# Minibinder mutations against PemK

The target is the growth inhibitor PemK from Maricaulis sp.

Target sequence: MAFPEPETGRVIGYNFLWSHERDAGESAGRKARPVLILAVREITAGREVWVVPFTGQDHAETPHAVAVPPRVQAHLGLTRDASYIIASQINVFVWPGADLNRYPERDGVMDIGFVPPALLRQVQIALRSAWESQAADKTVRDPAS

Starting binder sequence: MSFAEKLIEKVKEVLEEAEKEVDKEEMEAIKEVIENSKSKDSLESFLKSALLEILEDPEEAKKYLKKIKKVI

This is the structural model for those sequences.
């Protein structure tokens, strides 16, 4: 099997597209990064997946950013590139999609592992808060070609 | 009792035996993942991550994961 199952809580490698990149006319993410699957919905076209990105940049002051504990970073084999999860930036696609990618910093694996339940819940809450305050930005990605 | 219900009850039993409490929100996250899981390998991977965080002791996490895997 080439792809893991899309499941809430799984972390995968993905060419995530930020809203500012989308608004600038870009149609593909610049590089693979870890993303967290927050929702999987059965729709007519298949399995619709919602992902939010990890980032290594300092987001202590960023609304709806969730800090990733160092022990969780270590467990996932992620270090400086995964200090925060940005719950206000969402990509949505039909699994498996064209933008699934190997993550070079984890020896080129696509399936990075699962976040623990406390972190998953924090991110779910942050997404809900971002959505209800109209701060969430959803980018629908093109189906696989 | 469904497989998911059996597994959730085993997780609760293990946490009680380990004298660890998780709050309601964390338990709901555990239930959600178990109820929506697509494979035994995914469940094992998730439960390993959960136990490593909750127990904060890799040897205890390994011990209790073995007990839970008997239900999987």
């Amino acid at each position: 099997m080439a792809f893991p199952e899309p499941e809430t809580g799984r972390v995968i490698g993905y060419n995530f597209l930020w809203s500012h990149e989308r608004d600038a006319g870009e149609s593909a993410g610049r590089k693979a990064r870890p993303v967290l699957i927050l929702a999987v919905r059965e729709i007519t076209a298949g399995r619709e997946v919602w992902v939010v990105p990890f980032t290594g940049q300092d987001h202590a002051e960023t609304p709806h950013a969730v800090a990733v504990p160092p022990r969780v970073q270590a467990h996932l084999g992620l270090t400086r590139d995964a200090s925060y999860i940005i719950a206000s930036q969402i990509n949505v696609f039909v699994w498996p999609g064209a933008d699934l990618n190997r993550y070079p910093e984890r020896d080129g694996v696509m399936d990075i592992g699962f976040v623990p339940p406390a972190l998953l819940r924090q991110v779910q809450i942050a997404l809900r808060s971002a959505w209800e305050s109209q701060a969430a930005d959803k980018t629908v990605r093109d189906p696989a070609s | 009792m469904s497989f998911a219900e059996k597994l959730i009850e085993k997780v609760k039993e293990v946490l009680e035996e380990a004298e660890k409490e998780v709050d309601k929100e964390e338990m709901e996250a555990i239930k959600e993942v178990i109820e929506n899981s697509k494979s035994k390998d995914s469940l094992e991977s998730f439960l390993k991550s959960a136990l490593l965080e909750i127990l904060e002791d890799p040897e205890e996490a390994k011990k209790y994961l073995k007990k839970i895997k008997k239900v999987i």

Every structure and outcome here reflects a computed view of the interface, not a laboratory measurement.

## 1. Glu53→Leu

Glu53, in the binder's third helix, rests against target Pro116. The predicted affinity conferred by Glu53→Leu falls far below that of the current lead, the starting design. The candidate has no reliable docked pose. Leucine could offer a proline nonpolar contact, so the loss suggests that the glutamate's polar end matters here.

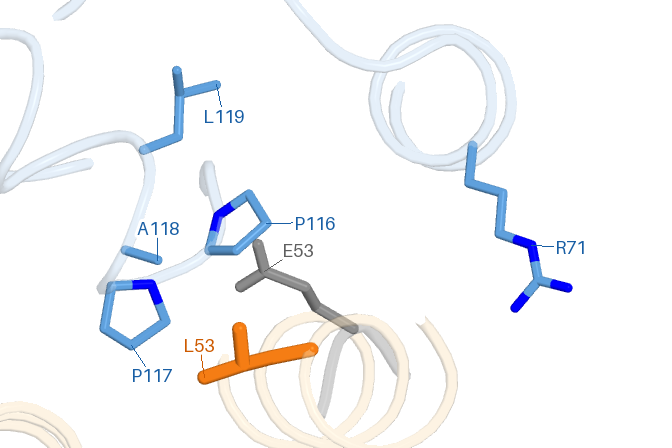
Binder Glu53→Leu beside target Arg71 and Pro116 to Leu119, with the old side chain gray, the new one orange and target residues blue. Throughout, dashed lines are the polar contacts of just the one model drawn; a bond that most other predictions lack is treated as absent in the text.

## 2. Glu26→Asn, Ser37→Asn and Phe46→Asn

Binder Glu26, in the second helix, touches target Pro117 and Ala118. The binder's loop residue Ser37 hydrogen-bonds to target Glu7, and its Phe46, in the third helix, lies against target Phe114 and Pro117. Together the mutations are predicted to weaken binding greatly, and no convincing pose emerges. Losing the aromatic ring is a plausible cause, though the three effects cannot be separated.

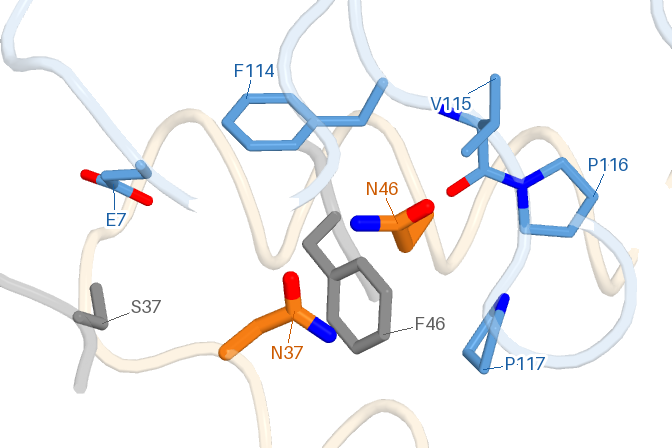
Binder Phe46→Asn and Ser37→Asn with target Glu7 and Phe114 to Pro117.

## 3. Ala50→Val

Ala50, in the binder's third helix, sits against target Pro117. For Ala50→Val, the computed binding call is much weaker than the current lead. The complex cannot be placed with confidence. There may be room for little more than a methyl group beside the proline, and valine's branching also suits a helix less well.

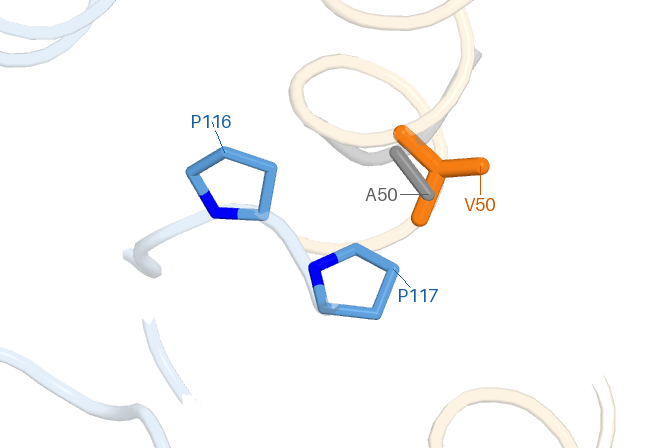
Binder Ala50→Val next to target Pro116 and Pro117.

## 4. Ser45→Met

Ser45, in the binder's third helix, contacts Phe114 on a target strand. The modelled affinity conferred by Ser45→Met roughly equals that of the current lead, which stays in place. Methionine keeps that contact and also reaches target Gly113. A flexible chain apparently fits here, but the extra reach brings no clear benefit.

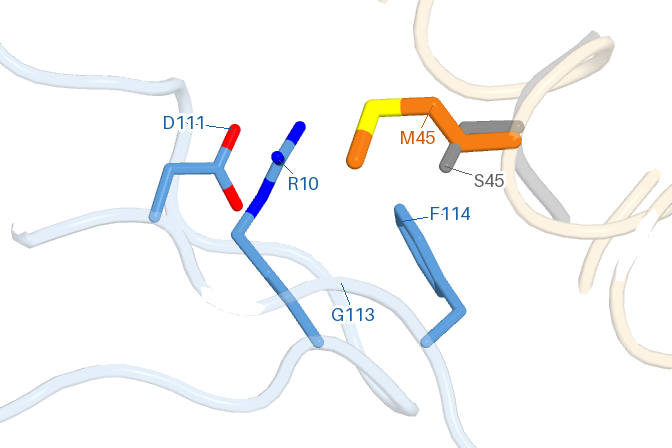
Binder Ser45→Met with target Arg10, Asp111, Gly113 and Phe114.

## 5. Ala29→Met

Ala29, in the binder's second helix, touches only target Pro117. Ala29→Met is predicted to improve binding greatly, and this candidate becomes the current lead. Methionine retains the proline contact and extends along the target helix to Leu120 and Arg121. It probably covers nonpolar surface that alanine is too short to reach, including the aliphatic stem of the arginine.

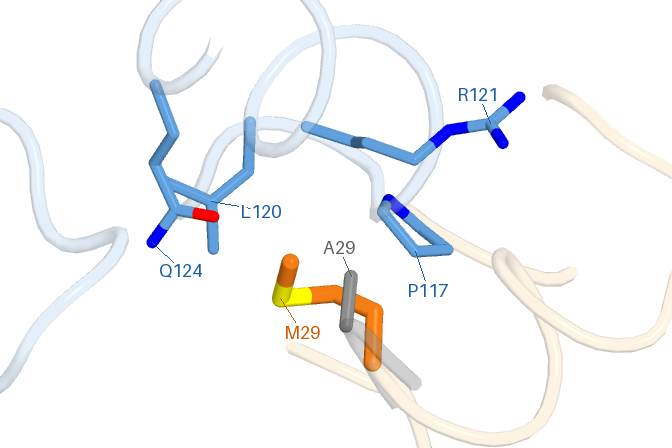
Binder Ala29→Met with target Pro117, Leu120, Arg121 and Gln124.

## 6. Ser37→Leu

Binder Ser37 hydrogen-bonds from its loop to target Glu7. The predicted binding call for Ser37→Leu is improved relative to the current lead, so the mutation joins Met29 in the binder. Leucine lies against target Glu7 and Phe114, while neighboring binder Lys38 loses contact with target Glu5. Covering more of the aromatic ring seems to be worth more than a hydrogen bond that water can readily replace.

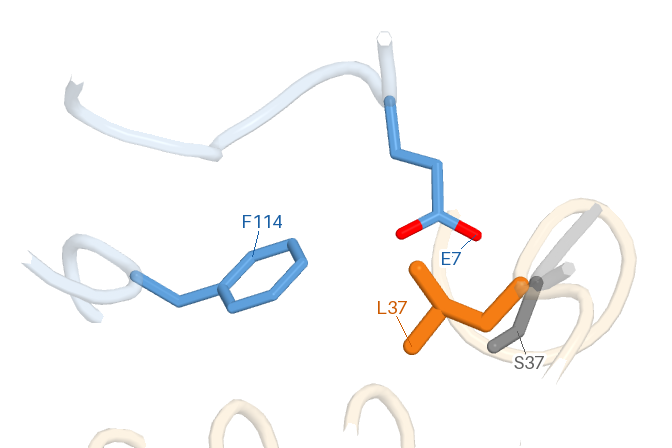
Binder Ser37→Leu beside target Glu7 and Phe114.

## 7. Asn36→Asp, Ala50→Asp and Glu53→Asn

Binder Asn36, in the second helix, grazes target Glu7, and binder Ala50 meets target Pro117. In the current lead, Glu53 contacts target Pro116 and Ala118 and hydrogen-bonds to the backbone of target Ala118 and Leu119.

The expected affinity conferred by these mutations trails the current lead's by a wide margin, with no dependable pose. Each could contribute: in the binder, Asp36 brings like charges together, Asp50 puts a charge against the proline, and Asn53 may be too short to reach the target backbone.

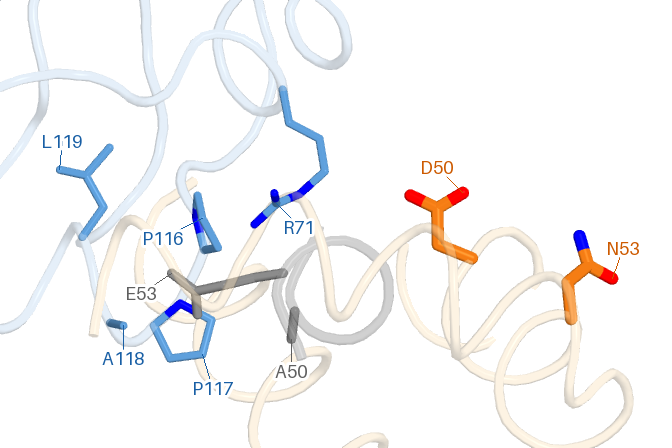
Binder Glu53→Asn and Ala50→Asp, overlaid on the earlier design's pose, with target Arg71 and Pro116 to Leu119.

## 8. Met27→Phe, Leu37→Ser and Ile72→Val

Binder Leu37 contacts target Glu7 and Phe114, whereas Met27 in the binder's second helix and Ile72 at its C-terminus make no lasting contact. The combination sharply weakens modelled binding.

Binder Ser37 regains its hydrogen bond to target Glu7 but leaves target Phe114, and the other two new residues stay off the interface. Binder Lys38 recovers target Glu5, while binder Glu53 loses its packing and hydrogen bond with target Ala118. The result agrees with candidate 6, although the mutations away from the interface may contribute through the binder's fold.

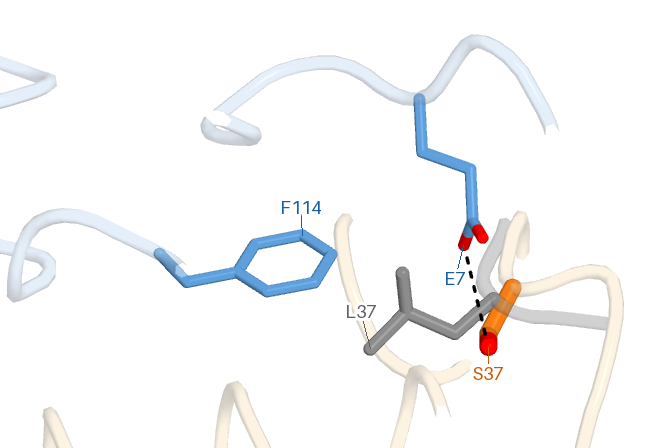
Binder Leu37→Ser beside target Glu7 and Phe114.

## 9. Phe46→Tyr

Binder Phe46 lies against target Phe114 and Pro117. With Phe46→Tyr, the computed call is far weaker binding than the current lead. Tyrosine touches the same residues, so the contacts do not explain the drop. Its hydroxyl may be awkward to accommodate in these nonpolar surroundings.

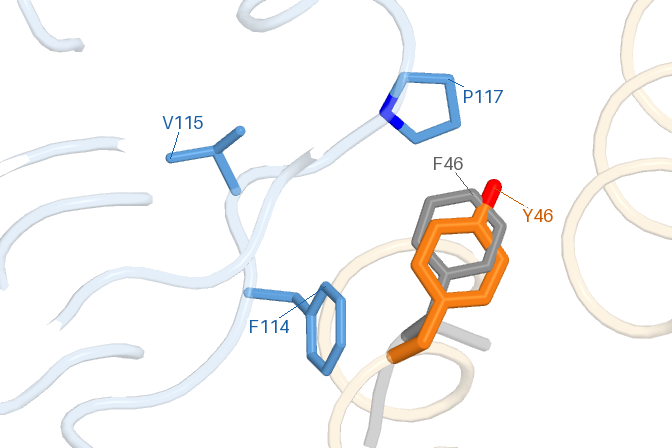
Binder Phe46→Tyr with target Phe114, Val115 and Pro117.

## 10. Glu25→Ile, Ser49→Ala and Glu53→Leu

Binder Glu25, in the second helix, only brushes target Arg121 in the current lead. Binder Ser49, in the third, contacts target His75 and Phe114 and hydrogen-bonds to the latter's backbone. Binder Glu53 bonds to the backbone of target Ala118 and Leu119.

The predicted affinity conferred by this set lies far below the current lead's, and the pose is uncertain. None of the new side chains can hydrogen-bond. Glu53→Leu is damaging alone in candidate 1, so this says little about the other two mutations.

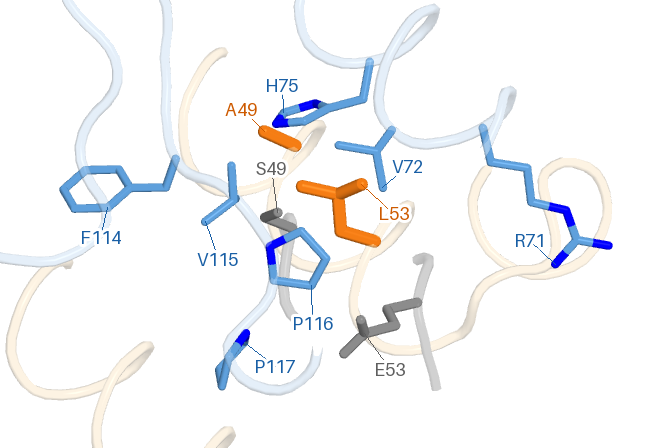
Binder Glu53→Leu and Ser49→Ala with target Arg71, Val72, His75 and Phe114 to Pro117.

## 11. Glu26→Arg

Binder Glu26 rests on target Pro117, at the start of a target helix. Glu26→Arg is expected to weaken binding. Arginine gives up the proline and makes only glancing contact with target Ala118. Lost packing may account for this, and a positive charge is probably a poor match for a helix N-terminus with target Arg121 nearby.

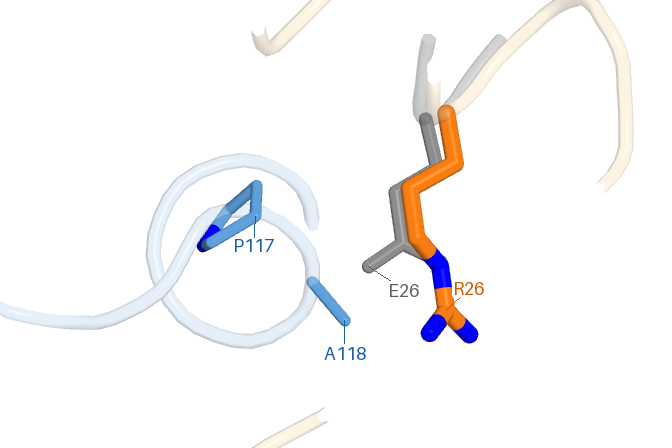
Binder Glu26→Arg near target Pro117 and Ala118.

## 12. Ser42→Glu, Ser49→Tyr and Glu53→Tyr

All three positions lie in the binder's third helix. Its Ser42 hydrogen-bonds to target Glu7 and Arg10 and touches target Phe114, while its Ser49 and Glu53 bond to the target backbone. The predicted binding call is greatly weakened relative to the current lead.

The binder adopts a different pose, in which its Glu42 forms salt bridges with target Arg121 and Arg128. Binder Tyr49 contacts target Gly9, Phe114, Pro117 and Leu120 and bonds to the backbone of target Val115. Binder Tyr53 hydrogen-bonds to target His75 and lies along target Phe114 to Pro117. The larger side chains probably cannot fit the original arrangement, and their extensive new contacts do not compensate.

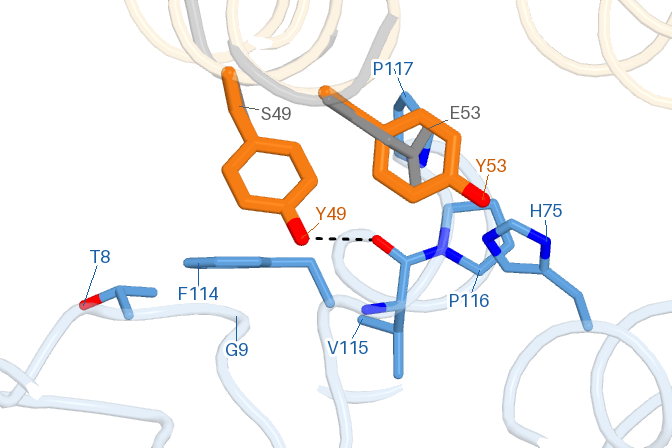
Binder Ser49→Tyr and Glu53→Tyr, with the old binder overlaid on the new pose, among target Thr8, Gly9, His75 and Phe114 to Pro117.

## 13. Ser45→Tyr

Binder Ser45 sits against target Phe114. The computed affinity conferred by Ser45→Tyr falls far short of the current lead's, and no trustworthy pose is found. Since methionine is tolerated here in an earlier design, the likely problem is a broad, rigid ring that cannot bend away from the target strand.

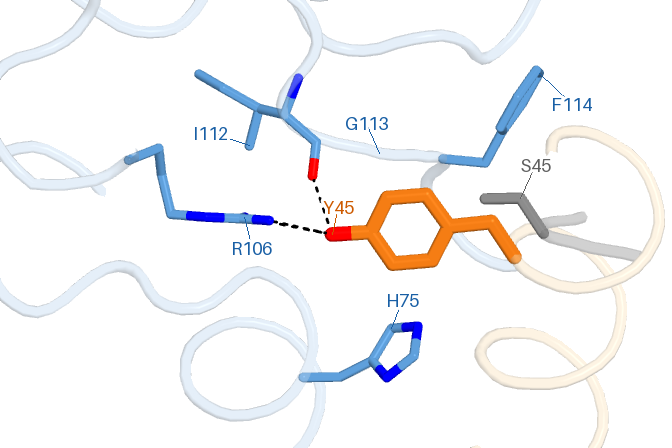
Binder Ser45→Tyr with target His75, Arg106 and Ile112 to Phe114.

## 14. Glu26→Asp, Val33→Glu and Ala50→Tyr

Binder Glu26 and Ala50 both contact target Pro117, and Val33, in the binder's second helix, lightly touches target Thr8 and Leu120. These mutations are predicted to weaken binding severely, leaving the docking unresolved. Tyrosine may crowd a site where even valine is unfavorable, and binder Glu33 would bring charge toward nonpolar surface. No single mutation can be assigned the loss.

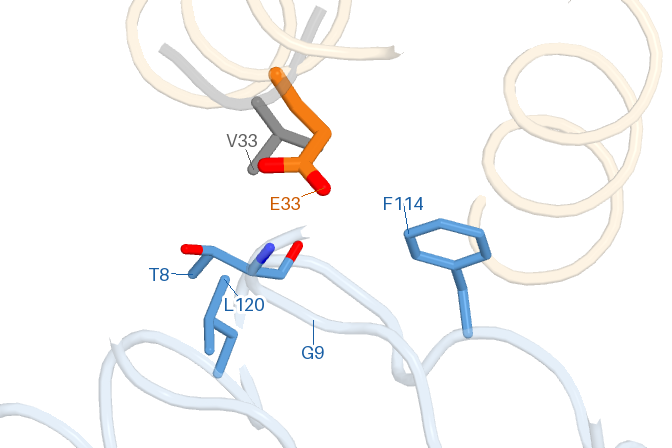
Binder Val33→Glu with target Thr8, Gly9, Phe114 and Leu120.

## 15. Glu26→Val, Phe46→Tyr and Ser49→Thr

Binder Glu26 touches target Pro117, binder Phe46 spans target Phe114 and Pro117, and binder Ser49 contacts target His75 and Phe114, bonding to the latter's backbone. The modelled binding call for the three mutations is weakened relative to the current lead.

All these contacts survive, with threonine's hydroxyl presumably standing in for serine's. The loss is milder than with Phe46→Tyr alone, so one or both of the other mutations may partly offset it, though the contacts do not show how.

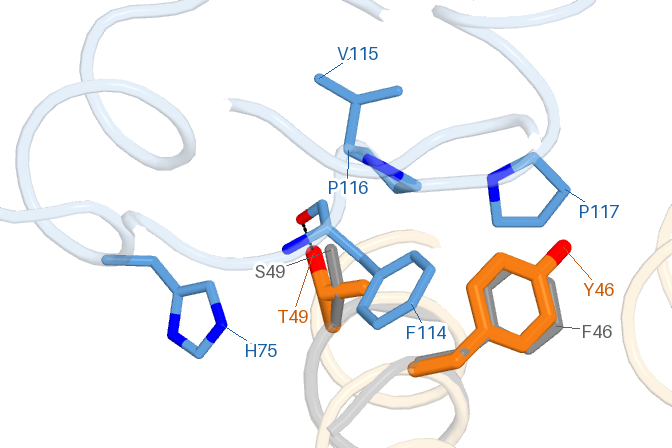
Binder Ser49→Thr and Phe46→Tyr with target His75 and Phe114 to Pro117.

## 16. Leu37→Phe, Leu52→Gln and Glu56→Gly

Binder Leu37 contacts target Glu7 and Phe114. Leu52, in the binder's third helix, leans on target His75, and Glu56, in the following loop, skims target Arg71. The expected affinity conferred by this trio is far lower than the current lead's, with no well-defined pose. An oversized ring, reduced nonpolar contact with the histidine and a looser loop are all possible causes.

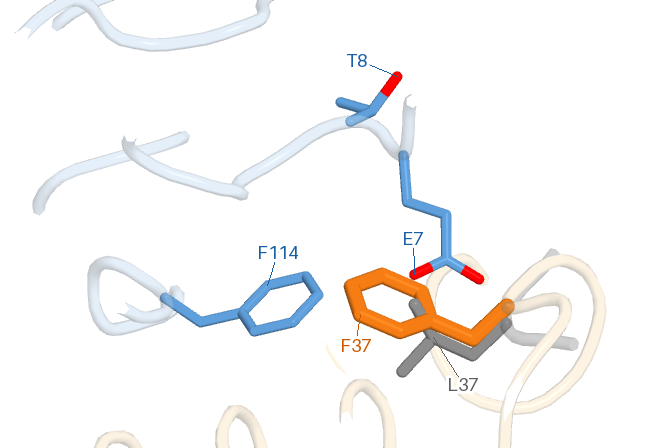
Binder Leu37→Phe, overlaid on the earlier design's pose, with target Glu7, Thr8 and Phe114.

## 17. Glu53→Leu

This mutation is now made in the binder carrying Met29 and Leu37, whose Glu53 contacts target Pro116 and Ala118 and bonds to the backbone of target Ala118 and Leu119. Glu53→Leu greatly weakens predicted binding.

The pose shifts, and leucine ends up against Pro143 near the target's C-terminus. Binder Glu26 and Ile30 lose target Pro117, and binder Lys48 loses target His75. The glutamate probably caps the exposed backbone NH groups at the start of the target helix, anchoring the binder in a way leucine cannot.

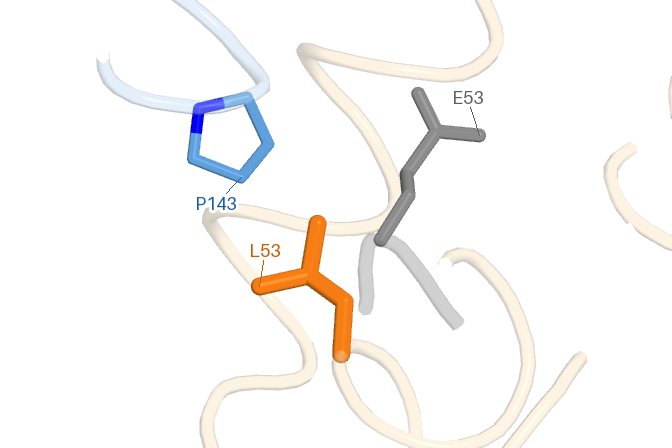
Binder Glu53→Leu near target Pro143, with the old binder overlaid on the new pose.

## 18. Phe46→Val

The ring of binder Phe46 contacts both Phe114 and Pro117 of the target. For Phe46→Val, the computed binding call is much weaker than the current lead, and the binder has no credible placement. Valine is nonpolar but probably too small to bridge the two rings. With the tyrosine result, this suggests that both size and lack of polarity matter.

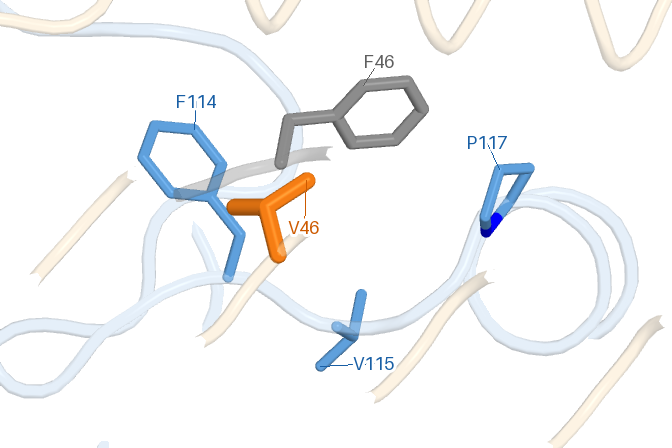
Binder Phe46→Val with target Phe114, Val115 and Pro117.

## 19. Glu32→Phe, Val33→Met and Lys48→Glu

In the binder's second helix, Glu32 has no persistent target contact and Val33 just reaches target Thr8 and Leu120. Lys48, in its third helix, touches target His75. The predicted affinity conferred by these mutations exceeds that of the current lead, and all three are kept.

Binder Met33 settles against target Phe114 and Leu120, binder Glu48 still touches target His75, and binder Phe32 stays off the interface. Binder Ser49 also gains contact with target Pro116. Fuller nonpolar packing by methionine is a plausible explanation, but no candidate tests it alone.

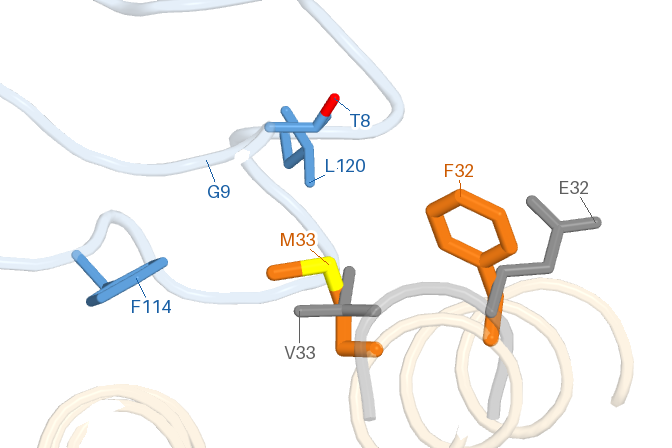
Binder Val33→Met and Glu32→Phe with target Thr8, Gly9, Phe114 and Leu120.

## What the predictions favor against PemK

Candidate 19 is the best design overall, carrying Ala29→Met, Glu32→Phe, Val33→Met, Ser37→Leu and Lys48→Glu. Its interface is modelled with confidence, and its predicted binding is far better than the starting design's.

Final binder sequence: MSFAEKLIEKVKEVLEEAEKEVDKEEMEMIKFMIENLKSKDSLESFLESALLEILEDPEEAKKYLKKIKKVI

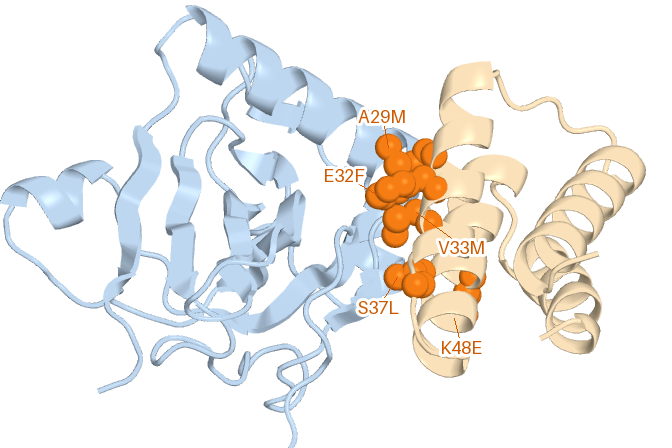
The whole final complex, with the target pale blue, the binder pale orange and side chains that differ from the start as orange spheres.

The predictions favor nonpolar coverage of target Phe114, Pro117 and Leu120. On the binder, that means methionine at 29 and leucine at 37, each supported by a single mutation, along with phenylalanine at 46 and a small alanine at 50. Methionine at 33 fits the pattern, though its evidence comes only from a combination.

They also favor polar anchors around that patch, most clearly binder Glu53 against the backbone of target Ala118 and Leu119. The final binder keeps small hydroxyl side chains at 49, bonding to the backbone of target Phe114, and at 42, bonding to target Glu7 and Arg10. Its Glu56 forms a salt bridge with target Arg71. None of these last three positions is tested alone.

The binder substitutions to avoid, on these predictions, are leucine at 53, tyrosine or valine at 46, added bulk at 50, tyrosine at 45 and arginine at 26. Larger side chains appear to help where they reach uncovered nonpolar surface while leaving the backbone hydrogen bonds and the close fit around target Pro117 intact.